User: An aspartate in an acidic loop lies at the heart of this site on a bacterial DUF3841 domain-containing protein.

Target: MNKIEGILDKSDYEDYWDFINFHIDGYWLDEKLDEIYPNNMYKGLIPTLVYWMEQEDEKAIVWKRILPDENETTICPILMCPDDNDFSCTLIVAEVRNCGDLIQWKHIGIDKTKKWEAEKVGSTVEWFDKFEELNFSKSDYLTMLETFKQQLPIDKLLIEEHMKEWNDKKMSR

Starting minibinder: DWLREQRAIFLARAEAWRRAAGNEDPADYARRERENGGPFDPDEAGARLERKFLRWLALRKPQ

Folding the sequences together gives this model.
């Protein structure tokens, strides 16, 4: 049984404010991917579940697919480029199955879908061959999702404040 | 000034991410989208880029 947590990441990647990130079996997911597949800039990718994701339709897709209905499988975006915060750049997806008391990430891969329609994300995926299936207890998975959910309004206020400060500074010149 | 410098950093980082992911040049993507009947609009693309830059500034620690 694999362990998944959402933990506030005070990353060595000091370009960004703190954010909730995936911590799995004692590792940060983006760092583990970069270790297994070096030279692809996977280190520094951030979860699609954070407030930072800009597009409302893309957010809705992520939150719908991250927890499929029981006995269903989805392909859900889980990590995104930290500078774009949308489906337009590097996008890691997971094949997520709800087995009732277990949630599986059966495969993880890089989305290769031509993405001019957000709902088509996950249609073409290059699956990672060196990353094993992950099996999470449903209770751990739901706790992880709740952690991301509870952070959303906090991050919303922070980002709105910072954007206002920058807009005021830009306008004062 | 500082703002102009930050924009240059943002654009360089965006290019680095595209190269690492194997993504095509935005101009090539826009051309192909138009040829396939996609809804590409260069004015909207420019506005989207400006919004991303401002969000990027808001997401970064103070220097």
């Amino acid at each position: 049984m694999n362990k998944i947590e959402g933990i506030l990441d005070k990353s060595d990647y000091e370009d960004y404010w703190d954010f909730i990130n995936f911590h799995i079996d004692g590792y940060w997911l983006d760092e583990k991917l970069d270790e297994i597949y070096p030279n692809n800039m996977y280190k520094g990718l951030i979860p699609t579940l954070v407030y930072w994701m800009e597009q409302e339709d893309e957010k809705a897709i992520v939150w719908k697919r991250i927890l499929p209905d029981e006995n269903e499988t989805t392909i859900c975006p889980i990590l995104m480029c930290p500078d774009d915060n949308d489906f337009s750049c590097t996008l890691i997806v997971a094949e997520v199955r709800n087995c009732g008391d277990l949630i599986q990430w059966k495969h993880i891969g890089i989305d290769k879908t031509k993405k001019w329609e957000a709902e088509k994300v996950g249609s073409t995926v290059e699956w990672f061959d060196k990353f094993e299936e992950l099996n999470f207890s449903k209770s751990d998975y739901l706790t992880m999702l709740e952690t991301f959910k509870q952070q959303l309004p906090i991050d919303k206020l922070l980002i709105e404040e910072h954007m206002k400060e920058w807009n005021d500074k830009k306008m004062s010149r | 000034d500082w703002l102009r410098e930050q924009r240059a950093i943002f654009l360089a980082r965006a290019e680095a991410w595209r190269r690492a992911a194997g993504n095509e040049d935005p101009a090539d993507y826009a051309r192909r989208e138009r040829e396939n009947g996609g809804p590409f609009d260069p004015d909207e693309a420019g506005a989207r880029l400006e919004r991303k830059f401002l969000r990027w500034l808001a997401l970064r620690k103070p220097q």

How are variants compared?

Model: Each is set against the parent sequence, the best design so far. All structures, and all gains or losses in binding, are computed rather than measured.

User: Does the binder variant A14I, R48E, A58L retain less affinity than the start?

Model: No, it is predicted to hold more, and becomes the parent sequence. I14 rests against target D83 and D84, where alanine only grazes D83. L58 adds target I159 to its contacts with H162 and M163. The extra packing may outweigh E48 turning a salt bridge with target D86 into repulsion.

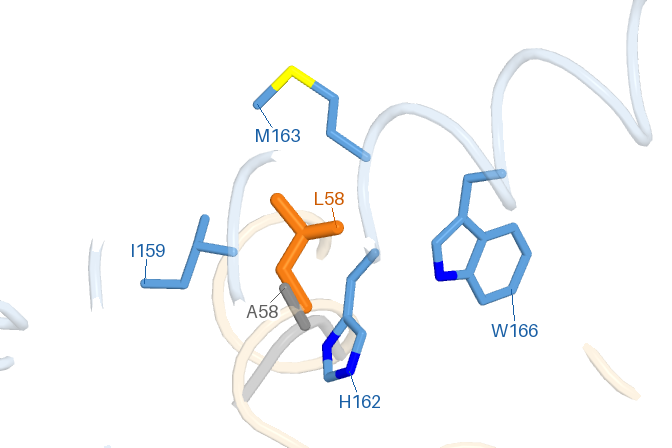
A58L, with the old side chain gray, the new one orange, and target I159, H162, M163 and W166 blue. In every panel, a dashed line is a polar contact in that particular model; the description keeps to bonds found in a majority of the models.

User: How would I14V, R18Q, D25A and L58A change the interaction?

Model: They are predicted to weaken it. V14 and A58 surrender that added packing, and Q18 trades a salt bridge with target D84 for hydrogen bonds. Either loss could matter. Binder position 25 has no lasting contact.

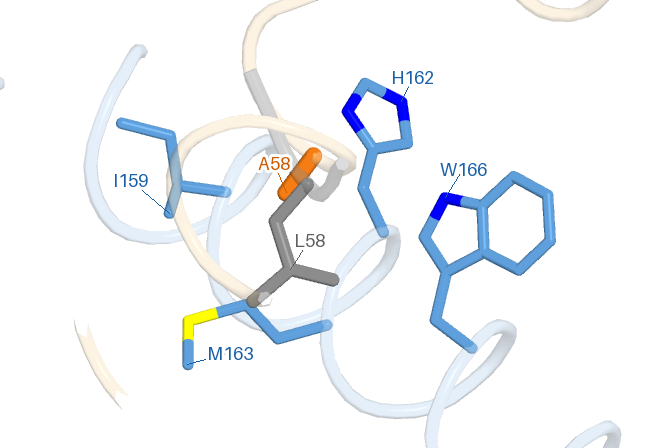
L58A beside target I159, H162 and M163.

User: Does R13H, I14V, R55I, L59S bind less or more avidly?

Model: Far less avidly in the prediction, with no reliable placement. In the parent sequence, R13 pairs with target D83, R55 hydrogen-bonds to target W52's backbone, and L59 lies against target W52 and I159. Shorter side chains probably cannot reach these partners.

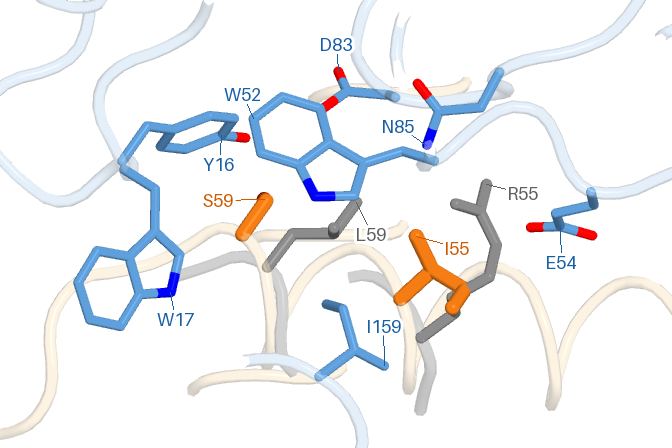
L59S and R55I near target W52, E54 and I159.

User: After R18Q, L57M and L59S, how well does it bind?

Model: Less well, the prediction suggests, and its position is uncertain. Q18 lacks the charge that pairs with target D84, M57 replaces a leucine touching target W166, and polar S59 seems poorly suited to target W52 and I159.

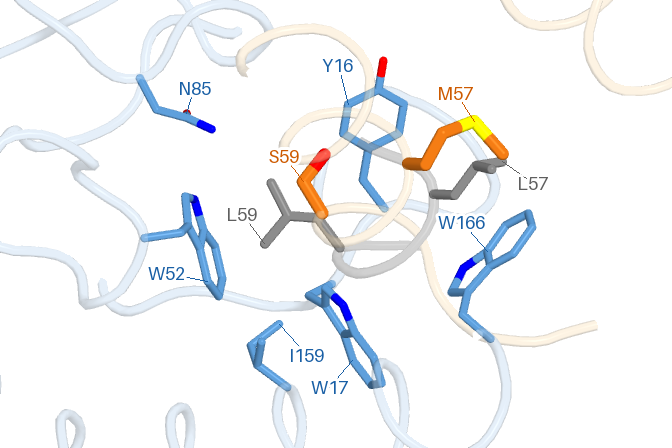
L59S and L57M near target W52, I159 and W166.

User: Does R13Y, N23R, R55Y, P62Y retain less affinity?

Model: Yes, far less is predicted, and the new contacts cannot be trusted. Tyrosines replace the arginines beside target D83 and E54, plausibly spoiling the charge match with this acidic surface.

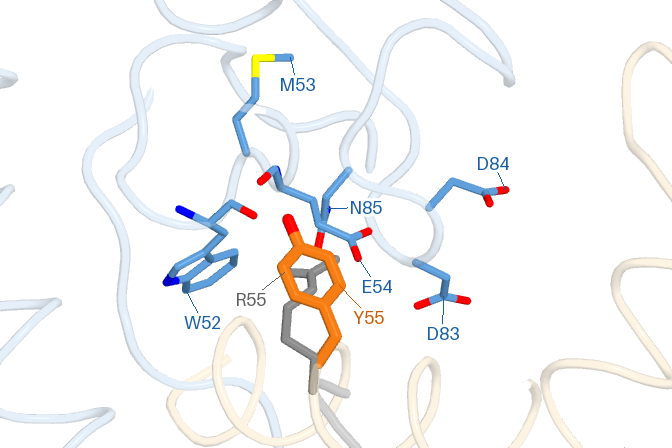
R55Y overlaid on the parent's pose, near target W52, E54 and D83.

User: How would W17I, R18I and K61H change the interaction?

Model: They are expected to weaken it greatly, leaving no dependable pose. Binder W17 nestles among target M41, G44, L45, C81 and P82, a space isoleucine probably underfills. I18 also cannot keep the salt bridge to target D84.

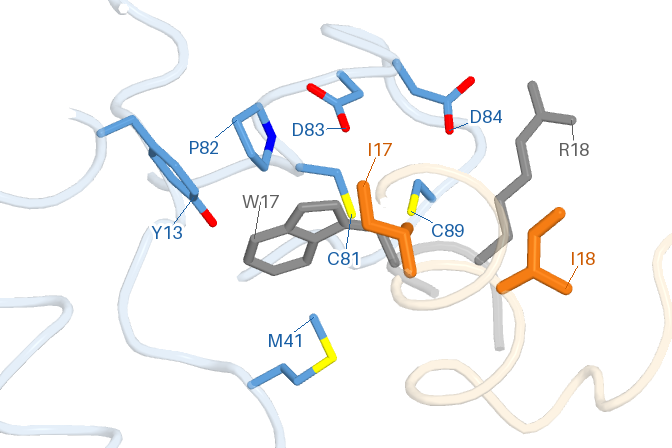
W17I and R18I overlaid on the parent's pose, near target M41, C81, P82 and D84.

User: Does N23R, P26F, E33L, L58A bind less or more avidly?

Model: More avidly, as modelled, and all four mutations enter the parent sequence. Where N23 only brushes the target, R23 forms a salt bridge with target D111 and hydrogen-bonds to the backbone of C89, D111 and T113. That reach is a plausible cause, though not isolated. Binder positions 26 and 33 make no stable contact, while A58 loses target I159 but gains a backbone hydrogen bond to target W17.

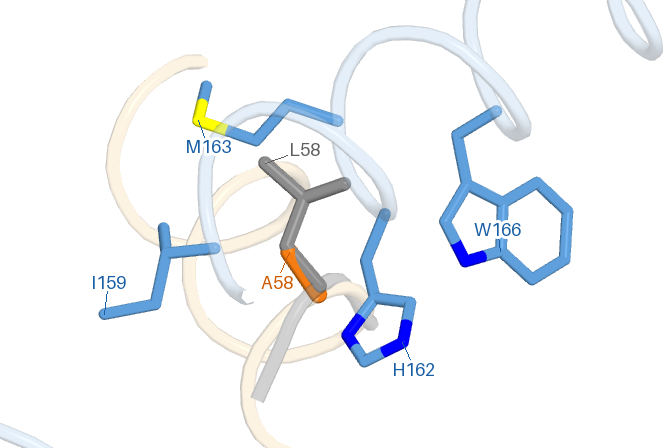
L58A beside target I159, H162 and M163.

User: After K52N, L59V and R60V, how well does it bind?

Model: Predicted binding is much poorer. K52's salt bridges to target E54, D84 and D86 give way to a hydrogen bond with D84. V60 loses the pairing with target D15, and V59 no longer reaches target Y16. Removing positive charge here is probably costly.

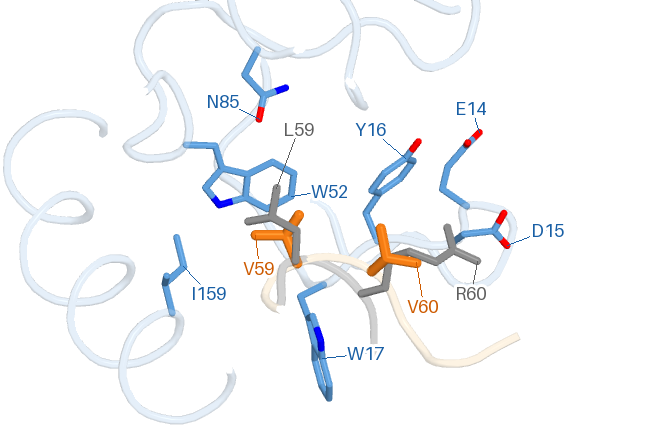
L59V and R60V near target D15, Y16, W52 and I159.

User: Does I14Q, R23N, E24P, Y29R retain less affinity?

Model: Yes, it is predicted to retain less. N23 gives up arginine's network around target D111, and Q14 swaps packing for a hydrogen bond to target D84. R29's new salt bridge with target D86 apparently does not compensate.

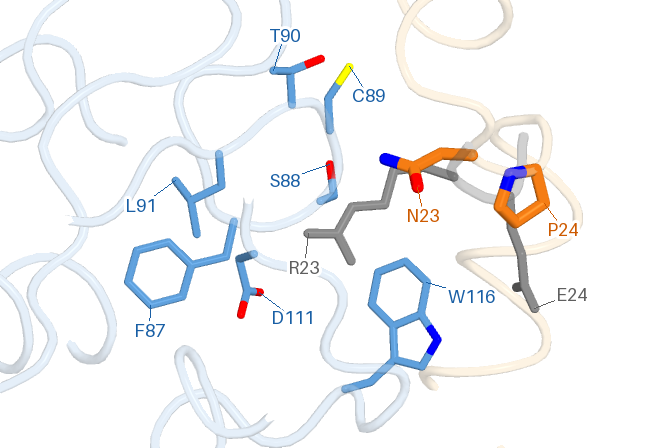
R23N and E24P near target S88, C89 and D111.

User: How would R23F, Y29R, L57W and R60G change the interaction?

Model: They sharply weaken it in the prediction, and no clear pose emerges. Neither F23 nor G60 can keep arginine's salt bridge, to target D111 and D15 respectively, which may explain the drop.

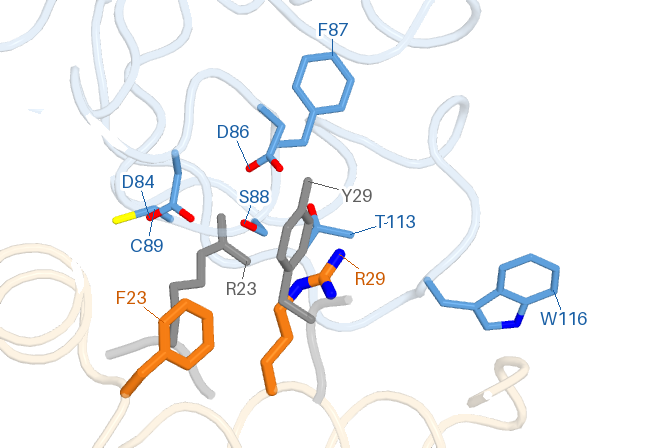
R23F and Y29R near target D86, S88, C89 and W116.

User: Does R13L, L57V, K61R bind less or more avidly?

Model: Far less avidly, as computed, with uncertain placement. L13 cannot replace arginine's salt bridges to target E14 and D83, a likely cost. The milder mutations could also disturb packing, L57V against target W166 and K61R against target Y16 and W17.

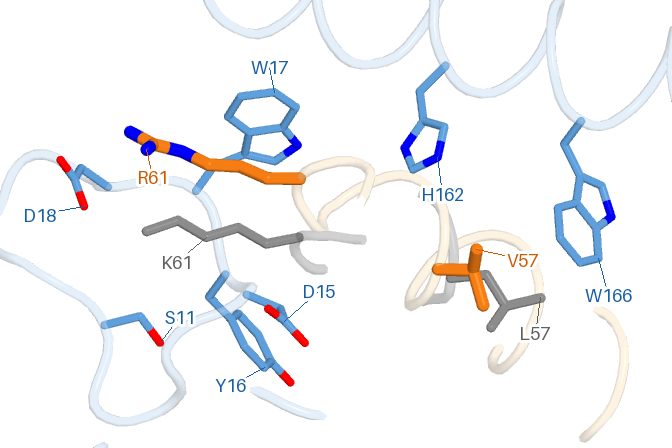
K61R and L57V near target Y16, W17 and W166.

User: After W17F, A21R, L59F and K61W, how well does it bind?

Model: It is expected to bind far less well, and its pose is unresolved. F17 lacks the ring nitrogen that lets tryptophan hydrogen-bond to target D83. Bulkier R21 might crowd target T90, as F59 might crowd target W52.

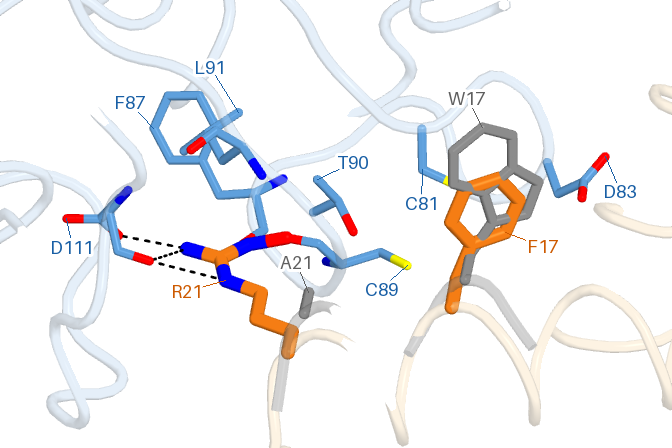
W17F and A21R near target C81, D83 and T90.

User: Does Y29Q alone retain less affinity?

Model: No, it is predicted to hold more, and joins the parent sequence. Tyrosine touches target S88, whereas glutamine has no persistent partner. Binder R23 gains a hydrogen bond to target S88's backbone, but other bonds disappear, so the contacts do not clearly explain the gain.

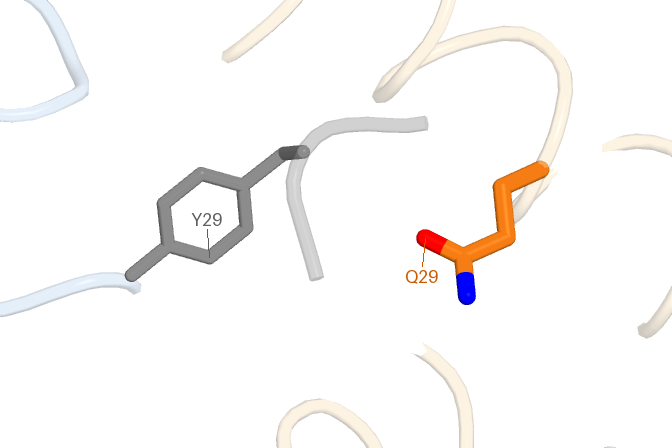
Y29Q, with the old binder overlaid on the new pose and no target residue near enough to draw.

User: How would R13M, A16T and R18E change the interaction?

Model: They are predicted to weaken it severely. M13 loses the salt bridges to target E14 and D83, and E18 puts negative charge beside target D83 and D84, where arginine pairs with D84. This mismatch probably overwhelms T16's added packing against target M41.

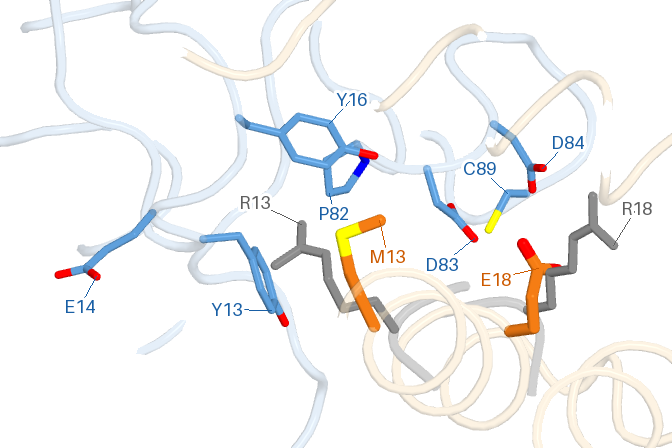
R13M and R18E near target E14, D83 and D84.

User: Does A16F, R55N, R60Q bind less or more avidly?

Model: Much less avidly by prediction, without a trustworthy pose. N55 is probably too short for arginine's hydrogen bonds to the backbone of target Y51 and W52, and neutral Q60 cannot form a salt bridge with target D15. F16 may also crowd target M41.

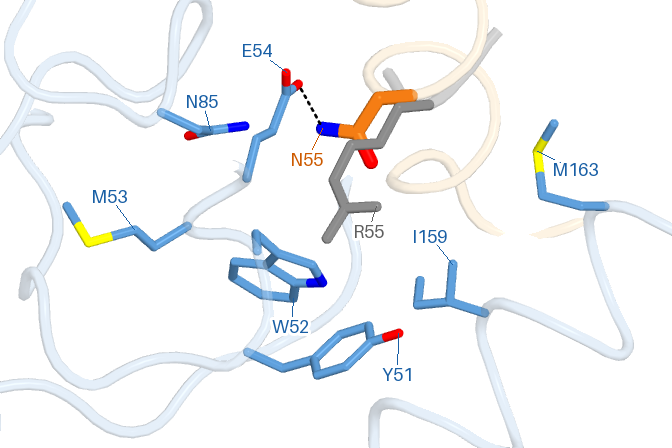
R55N near target Y51, W52 and E54.

User: After E15N, D25S, P42E and E48L, how well does it bind?

Model: Better, according to the prediction, so this becomes the parent sequence. L48 makes no lasting contact but removes a negative charge near target D86, plausibly easing repulsion. The other mutated positions have no regular target partner before or after.

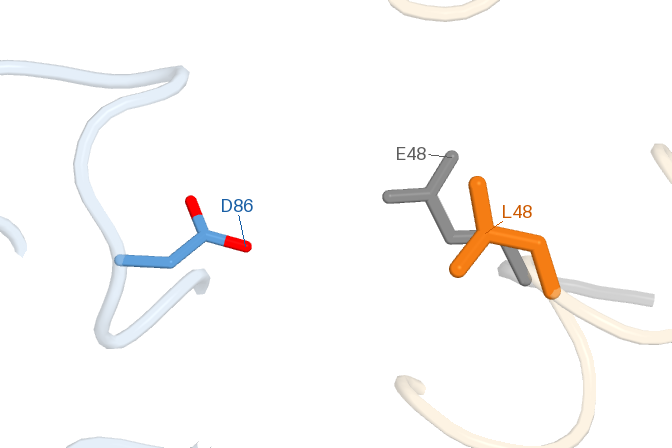
E48L beside target D86.

User: Which design is best overall?

Model: That last variant, predicted to bind far better than the start, with a confidently modelled interface. It carries A14I, E15N, N23R, D25S, P26F, Y29Q, E33L, P42E and R48L.

Final sequence: DWLREQRAIFLARINAWRRAAGRESFADQARRLRENGGPFDEDEAGALLERKFLRWLALRKPQ

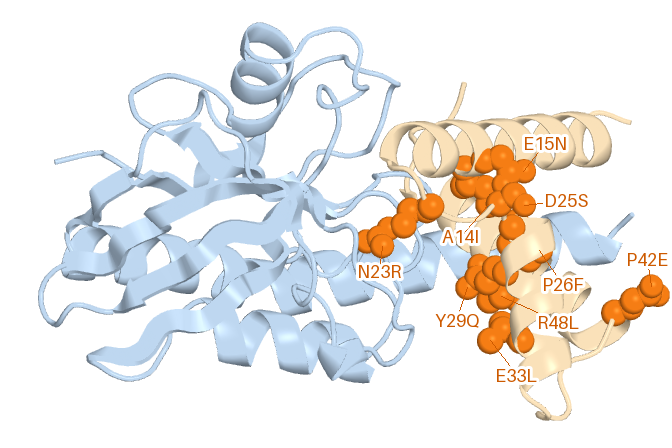
The final complex, target pale blue and binder pale orange, with side chains changed from the start as orange spheres.

User: What does this target want from a binder?

Model: The predictions favor positive side chains facing its acidic loops: binder R13 at target E14 and D83, binder R18 and K52 at target D84, and binder R23 at target D111. They also favor long hydrogen-bond donors, binder R55 and R60, reaching the target's backbone.

For packing, they favor binder W17 among target M41, L45 and P82, binder I14 against target D83 and D84, and binder L59 against target Y16, W52 and I159. Both alanine and leucine appear in improved variants at binder position 58.

They disfavor acids facing target D83, D84 or D86, neutralizing those positive residues, and resizing binder W17 or L59. Only Y29Q is tested alone, so these preferences are inferred from grouped mutations.